User: The target is a WG repeat-containing protein from Moraxella, possibly a single domain of it, and the binder is a nanobody.

Target sequence: MVDFGLDYDFIYGFTDELSLVVKDDKYGFIDKTGKLVIGLDYDLALPFYAPILKIKDTTNPSINNEPIAFVGKKSGDKIQLGAIDKKGKAVIPLIYDDMQSDPFVHLIIVLKDGKFGVVGRTGSSILPLVYDNVKISTMYFMPFDLLPKNNDQPRQCTIYTLLN

Starting nanobody: QVQLQESGGGLVQAGGSLRLSCAASGTISVFSIMGWYRQAPGKQREWVAGINIFGNAQYADFVKGRFTISRDNAKNTVFLQMNSLKPEDTAVYYCNRRHLVRDPATDPWGKGTQVTVSS

Folding the sequences together gives this model.
Amino acid sequence: MVDFGLDYDFIYGFTDELSLVVKDDKYGFIDKTGKLVIGLDYDLALPFYAPILKIKDTTNPSINNEPIAFVGKKSGDKIQLGAIDKKGKAVIPLIYDDMQSDPFVHLIIVLKDGKFGVVGRTGSSILPLVYDNVKISTMYFMPFDLLPKNNDQPRQCTIYTLLN
Amino acid sequence: QVQLQESGGGLVQAGGSLRLSCAASGTISVFSIMGWYRQAPGKQREWVAGINIFGNAQYADFVKGRFTISRDNAKNTVFLQMNSLKPEDTAVYYCNRRHLVRDPATDPWGKGTQVTVSS
Repeated sequence: MVDFGLDYDFIYGFTDELSLVVKDDKYGFIDKTGKLVIGLDYDLALPFYAPILKIKDTTNPSINNEPIAFVGKKSGDKIQLGAIDKKGKAVIPLIYDDMQSDPFVHLIIVLKDGKFGVVGRTGSSILPLVYDNVKISTMYFMPFDLLPKNNDQPRQCTIYTLLN
Repeated sequence: QVQLQESGGGLVQAGGSLRLSCAASGTISVFSIMGWYRQAPGKQREWVAGINIFGNAQYADFVKGRFTISRDNAKNTVFLQMNSLKPEDTAVYYCNRRHLVRDPATDPWGKGTQVTVSS
């Protein structure tokens, strides 16, 4: 095993063939040979993660079972958040103020400018950024209702997922 | 806003084990680290272990091999299994959620649970 510790301030260990690394407060990813596959360009990054529950029907364009990594870059006084694939391509654009997810759910709650929305792991919009709150619940028997209700009341949405 | 509640502390003989629990309420950002800190009387609070929602865990050097952090996402609960306890592990143990993007001053803390390890 090649020791890469002298090249980096920290090496997080390999998940899905890549290891998150940090040097001088910048995050990137190396492969098992030590090659920097994703450059030290991010101000924040998490290890690559694939969903615990795979969705077999991949004809839905919002479904992505492949690993992604949540990342952030500084933009002024803020860090703007998104996600990348294993080649470093943004699959969720780095425009969000916060992101919330559950390992058993393929939906990502996104926050921008005080409003919540929902995107898939492909970055596709499922709910637009118009809600004051979004909650994801897992239930065996509830049908999926993704459409927002539009009114003058605080906009809230509860998404139910079926586990069968 | 996340609220945190610890449990599982107590008195144990040296070499014994305890399991701490931290129940969290509210939605947790993917950029949040749930973790444990401890503070002995007259000492500074020190980090013990942390875990993200994906199960990636990190440990302070002084507890590696003795303590294990884990989580149950369905119950929104984080655990600290403490084995081979020593008298120097005596402290109040605090649960904390650290948000990697937000101001640390806004990070919630639990009220703490006392762990006492007798000689």

What is the site like?

Model: It is mostly strands, with a hydrophobic patch of Leu44, Leu46, Phe70, Leu81 and Met99 alongside Tyr49 and Asp98. Numbering is sequential along each chain, not an antibody scheme. All structures and binding changes here are computed predictions, not laboratory measurements. Each variant is built from and compared with the reference, the best design so far.

User: What do I53T and L100V do?

Model: Binder Ile53 in CDR2 grazes target Ser101 and Pro103, while Leu100 in CDR3 rests on target Leu44. The pair is predicted to weaken binding. No reliable pose emerges, so neither mutation can be singled out.

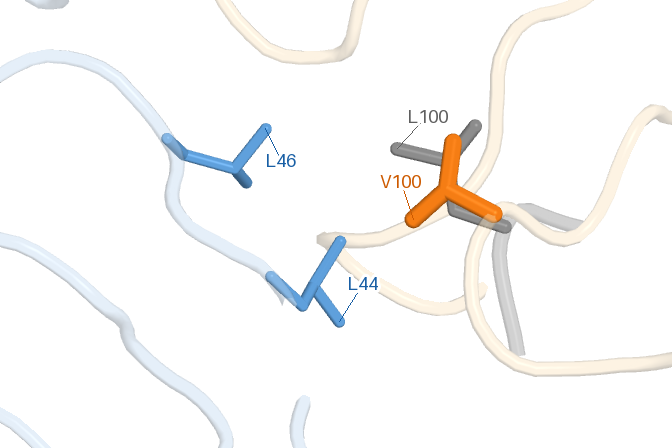
L100V beside target Leu44 and Leu46, with the old side chain gray, the new one orange and target residues blue. Dashes in these pictures mark polar contacts in a single prediction; the description keeps to bonds found in a majority of the models.

User: And F31L with F54R?

Model: Phe31 in CDR1 sits among target Leu44, Leu46, Phe70, Leu81 and Met99, and Phe54 in CDR2 meets target Tyr49 and Phe70. The calculation strongly disfavors this variant and cannot place it confidently. Removing both rings probably sacrifices hydrophobic packing.

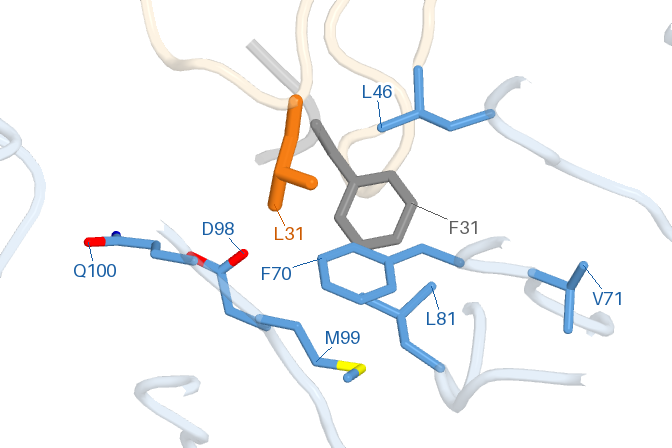
F31L among target Leu46, Phe70, Leu81 and Met99.

User: What about Q58R with L100W?

Model: Binder Gln58 in CDR2 brushes target Phe10 and Tyr12, and binder Leu100 contacts target Leu44. The modelled interaction gets much weaker, with no dependable pose. Tryptophan may be too bulky here, though the added charge could also matter.

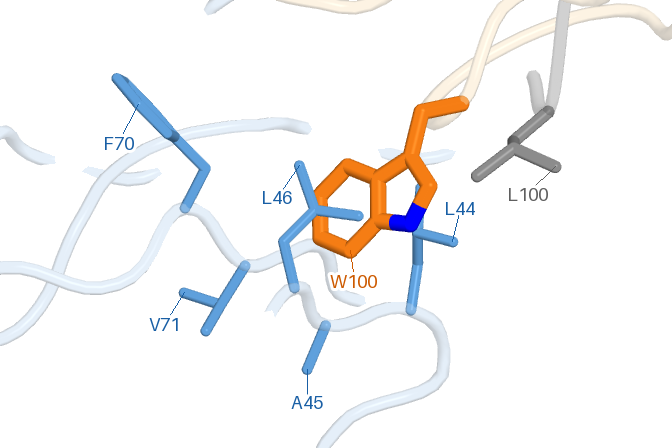
L100W overlaid on the reference pose, near target Leu44, Leu46 and Phe70.

User: I33V alone?

Model: Binder Ile33 in CDR1 has no consistent target contact. Predicted binding is essentially unchanged, so the reference stays. Valine makes no steady contact either, although binder Phe54 picks up target Leu46.

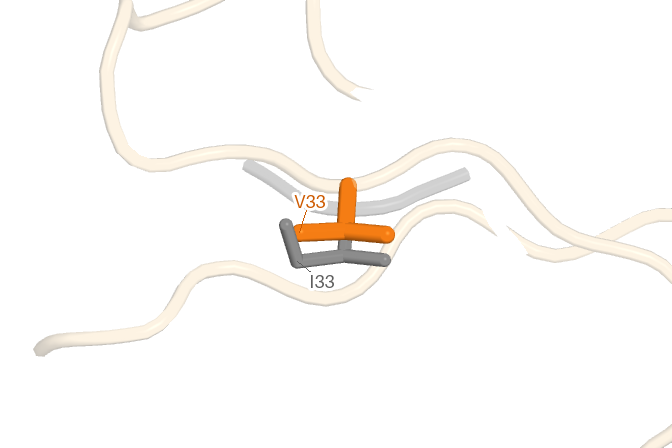
I33V, with no target residue close enough to draw.

User: What happens with S29G?

Model: Binder Ser29 in CDR1 hydrogen-bonds to target Asp98 and the Met99 backbone. Glycine is inferior by the score, and its pose is uncertain. It lacks the hydroxyl and may also loosen the loop.

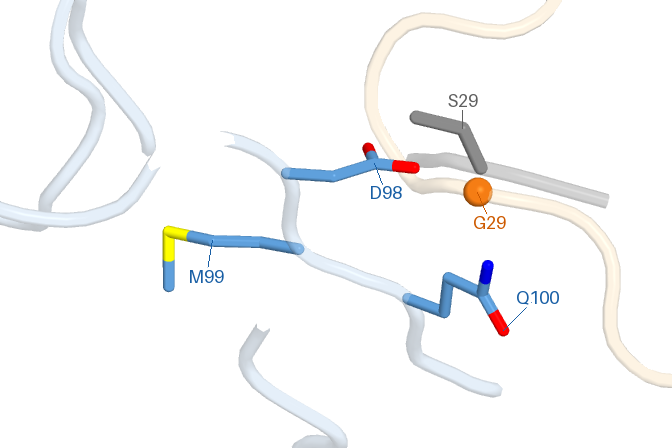
S29G beside target Asp98, Met99 and Gln100.

User: And F54M with V101D?

Model: Binder Phe54 lies against target Tyr49 and Phe70, and Val101 in CDR3 against target Leu81. These mutations are predicted to impair binding severely. No trustworthy pose results, but a charge beside leucine and a lost ring are both plausible costs.

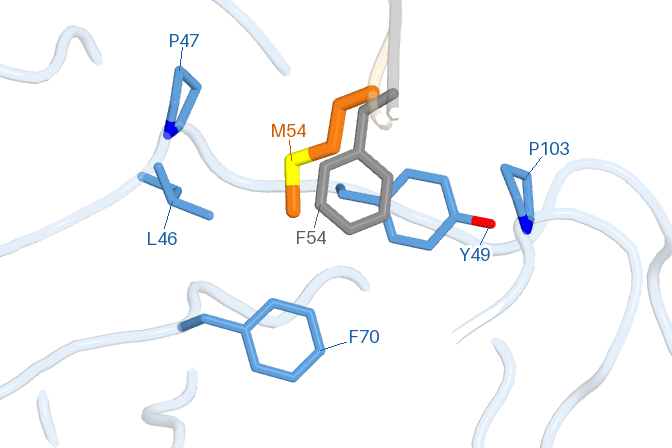
F54M overlaid on the reference pose, near target Leu46, Tyr49 and Phe70.

User: How about F31L with I53N?

Model: Binder Phe31 occupies the hydrophobic patch, while binder Ile53 skims target Ser101 and Pro103. The variant is heavily disfavored, with no settled placement. Both variants containing F31L fare badly, which casts suspicion on it without isolating it.

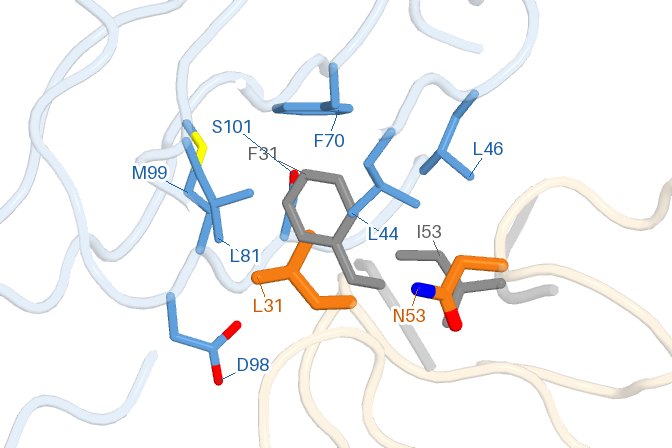
F31L and I53N overlaid on the reference pose, near target Leu44, Phe70, Met99 and Ser101.

User: What does F31M do by itself?

Model: It replaces the binder ring that touches target Phe70, Met99 and the nearby leucines. The modelled interaction gets weaker, and the pose is unresolved. Methionine is hydrophobic, but its flexible chain probably fills this space less well than a flat ring.

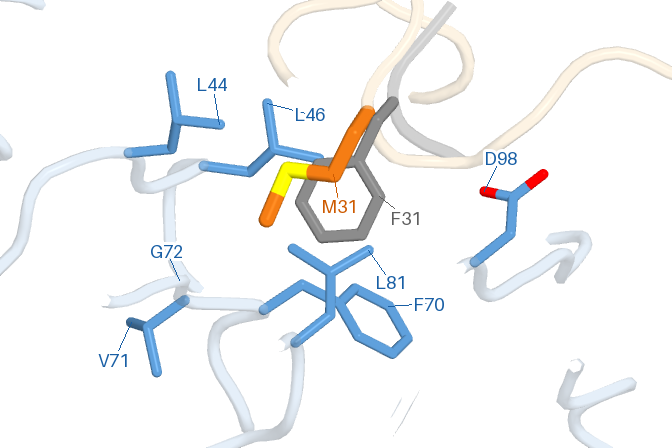
F31M among target Leu44, Leu46, Phe70 and Leu81.

User: And F54Y with V101T?

Model: Binder Phe54 contacts target Tyr49 and Phe70, and binder Val101 contacts target Leu81. The score is about level, so neither mutation is kept. Both new residues retain those contacts, tyrosine adding target Leu46 and threonine target Ile79. Binder Phe31 trades target Met99 for Ala45 and Val71, and binder Ile53 reaches target Leu46. Preserving shape seems to make these hydroxyls tolerable.

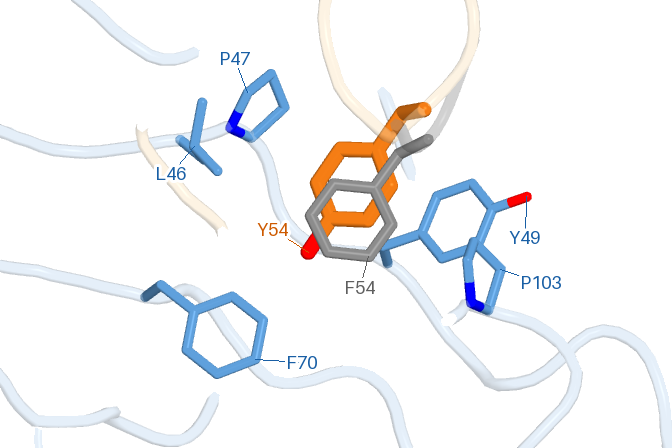
F54Y beside target Leu46, Tyr49 and Phe70.

User: What about F31Y?

Model: This adds a hydroxyl to the binder ring lying among the target's leucines, Phe70 and Met99. It is predicted to weaken binding greatly. No credible pose is available, but burying a hydroxyl in nonpolar surroundings is a likely penalty.

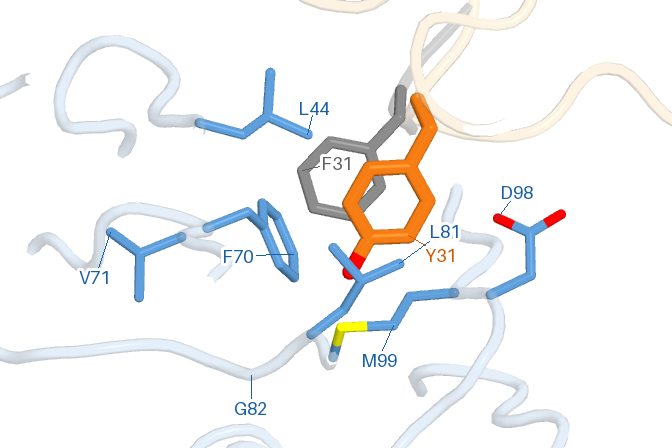
F31Y overlaid on the reference pose, near target Leu44, Phe70, Leu81 and Met99.

User: How do I53V and N56D fare?

Model: In CDR2, Ile53 lightly touches target Ser101 and Pro103, and Asn56 just reaches target Pro47. The calculation favors the pair, which becomes the reference. Binder Val53 remains marginal, whereas binder Asp56 leans on target Tyr49 and hydrogen-bonds to it. Binder Asn52 gains a bond to the same tyrosine. This polar network probably explains the gain, though the mutations are not tested separately.

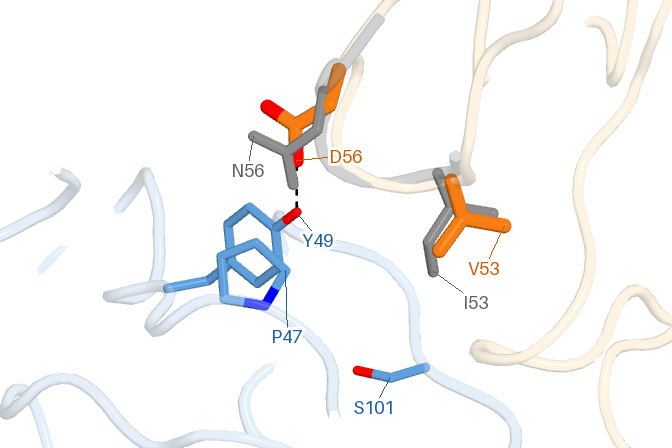
N56D and I53V near target Pro47, Tyr49 and Ser101.

User: And V101A?

Model: In this reference, binder Val101 sits against target Ile79 and Leu81. The modelled interaction gets much stronger, and the mutation is carried forward. Alanine touches the same residues, so the contacts do not explain the change. Perhaps a smaller side chain lets CDR3 settle more comfortably.

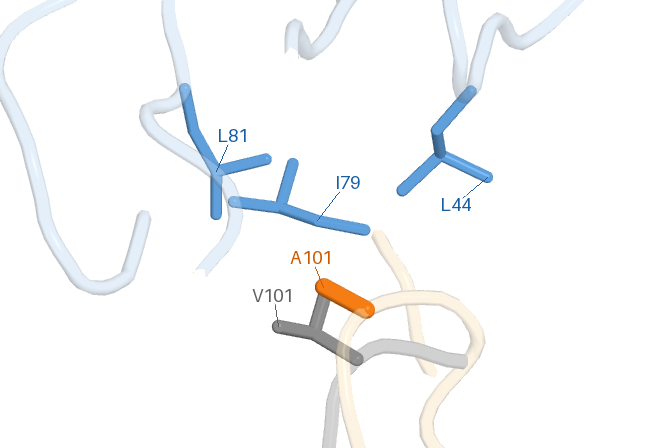
V101A beside target Leu44, Ile79 and Leu81.

User: What about D56I with A101R?

Model: Binder Asp56 bonds to target Tyr49, and binder Ala101 meets target Ile79 and Leu81. The variant is far inferior by the score and lacks a reliable pose. Isoleucine cannot make that hydrogen bond, and arginine brings bulk and charge to a nonpolar spot, so either could contribute.

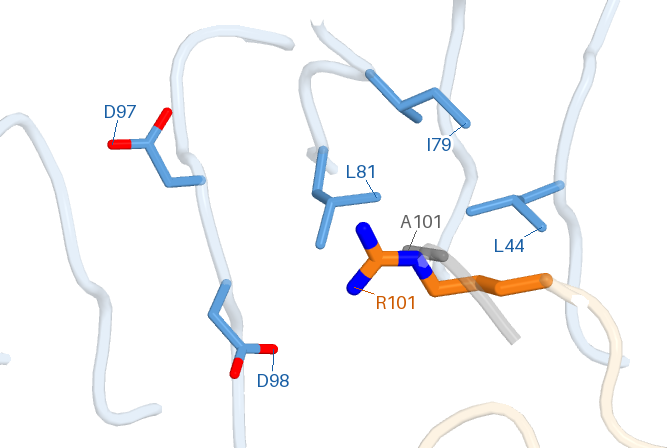
A101R near target Ile79, Leu81, Asp97 and Asp98.

User: N52F alone?

Model: Binder Asn52 in CDR2 hydrogen-bonds to target Tyr49. The mutation is predicted to impair binding. Phenylalanine reaches target Tyr12 and Leu46 instead, and binder Asp56 also loses its hold on Tyr49. The new packing apparently cannot repay the lost network.

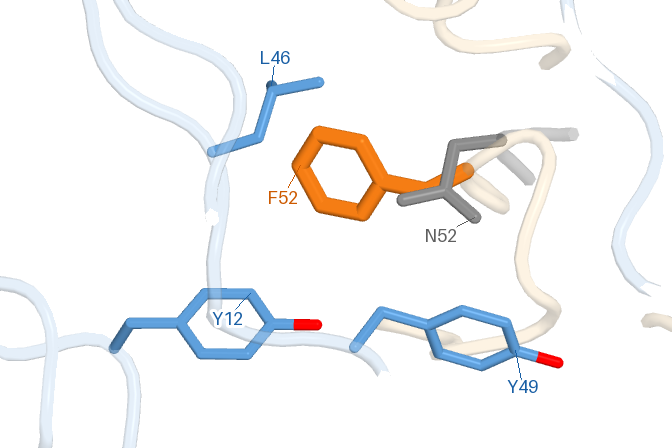
N52F among target Tyr12, Leu46 and Tyr49.

User: And I28T with A101V?

Model: Binder Ile28 in CDR1 grazes target Gln100, while binder Ala101 contacts target Ile79 and Leu81. The calculation strongly disfavors the pair, leaving the pose uncertain. Undoing the earlier alanine gain may be explanation enough, so the effect of I28T is unknown.

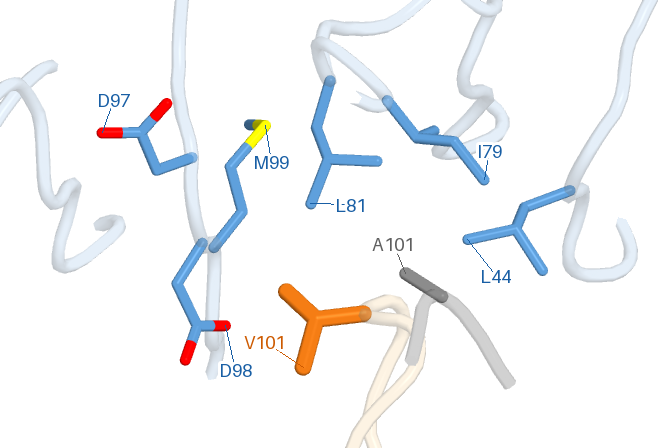
A101V near target Leu44, Ile79 and Leu81.

User: What do V30L and F31W do?

Model: Binder Val30 in CDR1 touches target Phe70, Met99, Gln100 and Ser101, with a backbone hydrogen bond to Met99. Binder Phe31 covers the hydrophobic patch, now including target Val71. The pair is predicted to improve binding and becomes the reference.

Those contacts persist, with leucine adding target Val105 and Ile108, and tryptophan adding target Ala45. Binder Ile28 gains a backbone bond with target Ser101 and contact with Pro103, while binder Ser29 loses its hydrogen bonds. Fuller hydrophobic packing probably helps, though neither mutation can take sole credit.

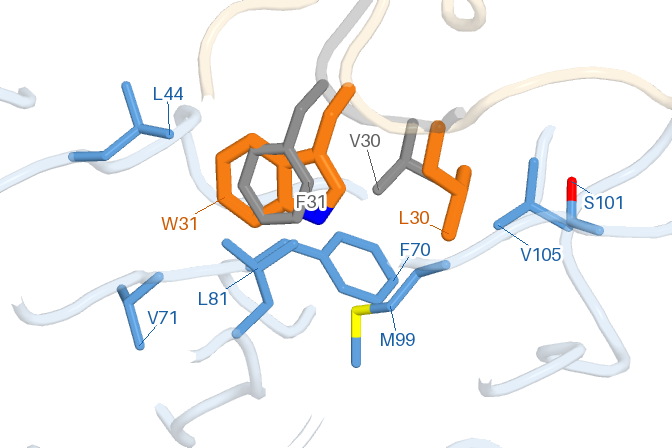
F31W and V30L among target Leu44, Phe70, Leu81, Met99 and Val105.

User: How about T27L with S29T?

Model: In CDR1, Thr27 rests on target Gln100, and Ser29 now only brushes target Asp98 and Met99. The modelled interaction gets weaker. Leucine adds target Ile109 and threonine bonds to the target's Met99 backbone, so the contacts do not account for the decline.

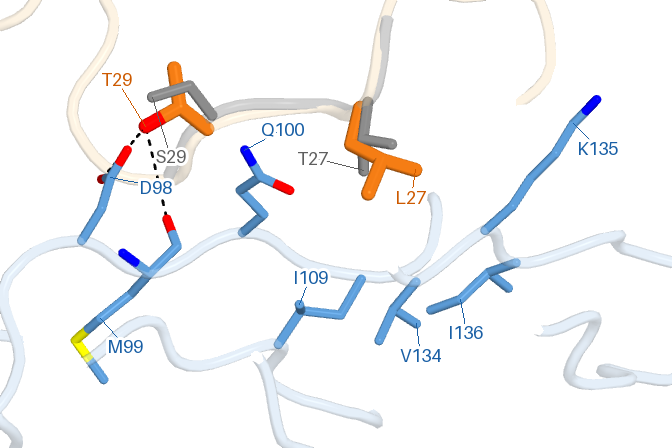
T27L and S29T near target Asp98, Met99, Gln100 and Ile109.

User: Which design is best overall?

Model: The one carrying V30L, F31W, I53V, N56D and V101A. It is far superior to the start by the score, and its interface is confidently predicted.

Final nanobody: QVQLQESGGGLVQAGGSLRLSCAASGTISLWSIMGWYRQAPGKQREWVAGINVFGDAQYADFVKGRFTISRDNAKNTVFLQMNSLKPEDTAVYYCNRRHLARDPATDPWGKGTQVTVSS

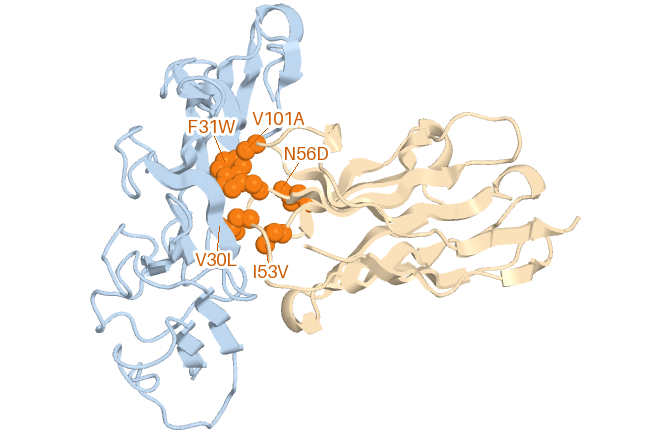
The final complex, with the target pale blue, the binder pale orange and side chains that differ from the start as orange spheres.

User: What does this target want from a binder?

Model: The predictions favor a hydrophobic CDR1 core, with Leu30 and Trp31 on the patch around target Phe70, supported by backbone bonds to target Met99 and Ser101. In CDR2, they favor an aromatic ring at 54, with polar Asn52 and Asp56 bonding to target Tyr49. In CDR3, they favor small alanine at 101, while retaining Leu100 against target Leu44 and His99 bonded to target Asp98.

They disfavor methionine or tyrosine at binder position 31, glycine at 29 and phenylalanine at 52. Paired mutations also suggest avoiding leucine at 31, charge at 101, loss of the ring at 54, and valine or tryptophan at 100. Extra contacts alone do not ensure stronger predicted binding.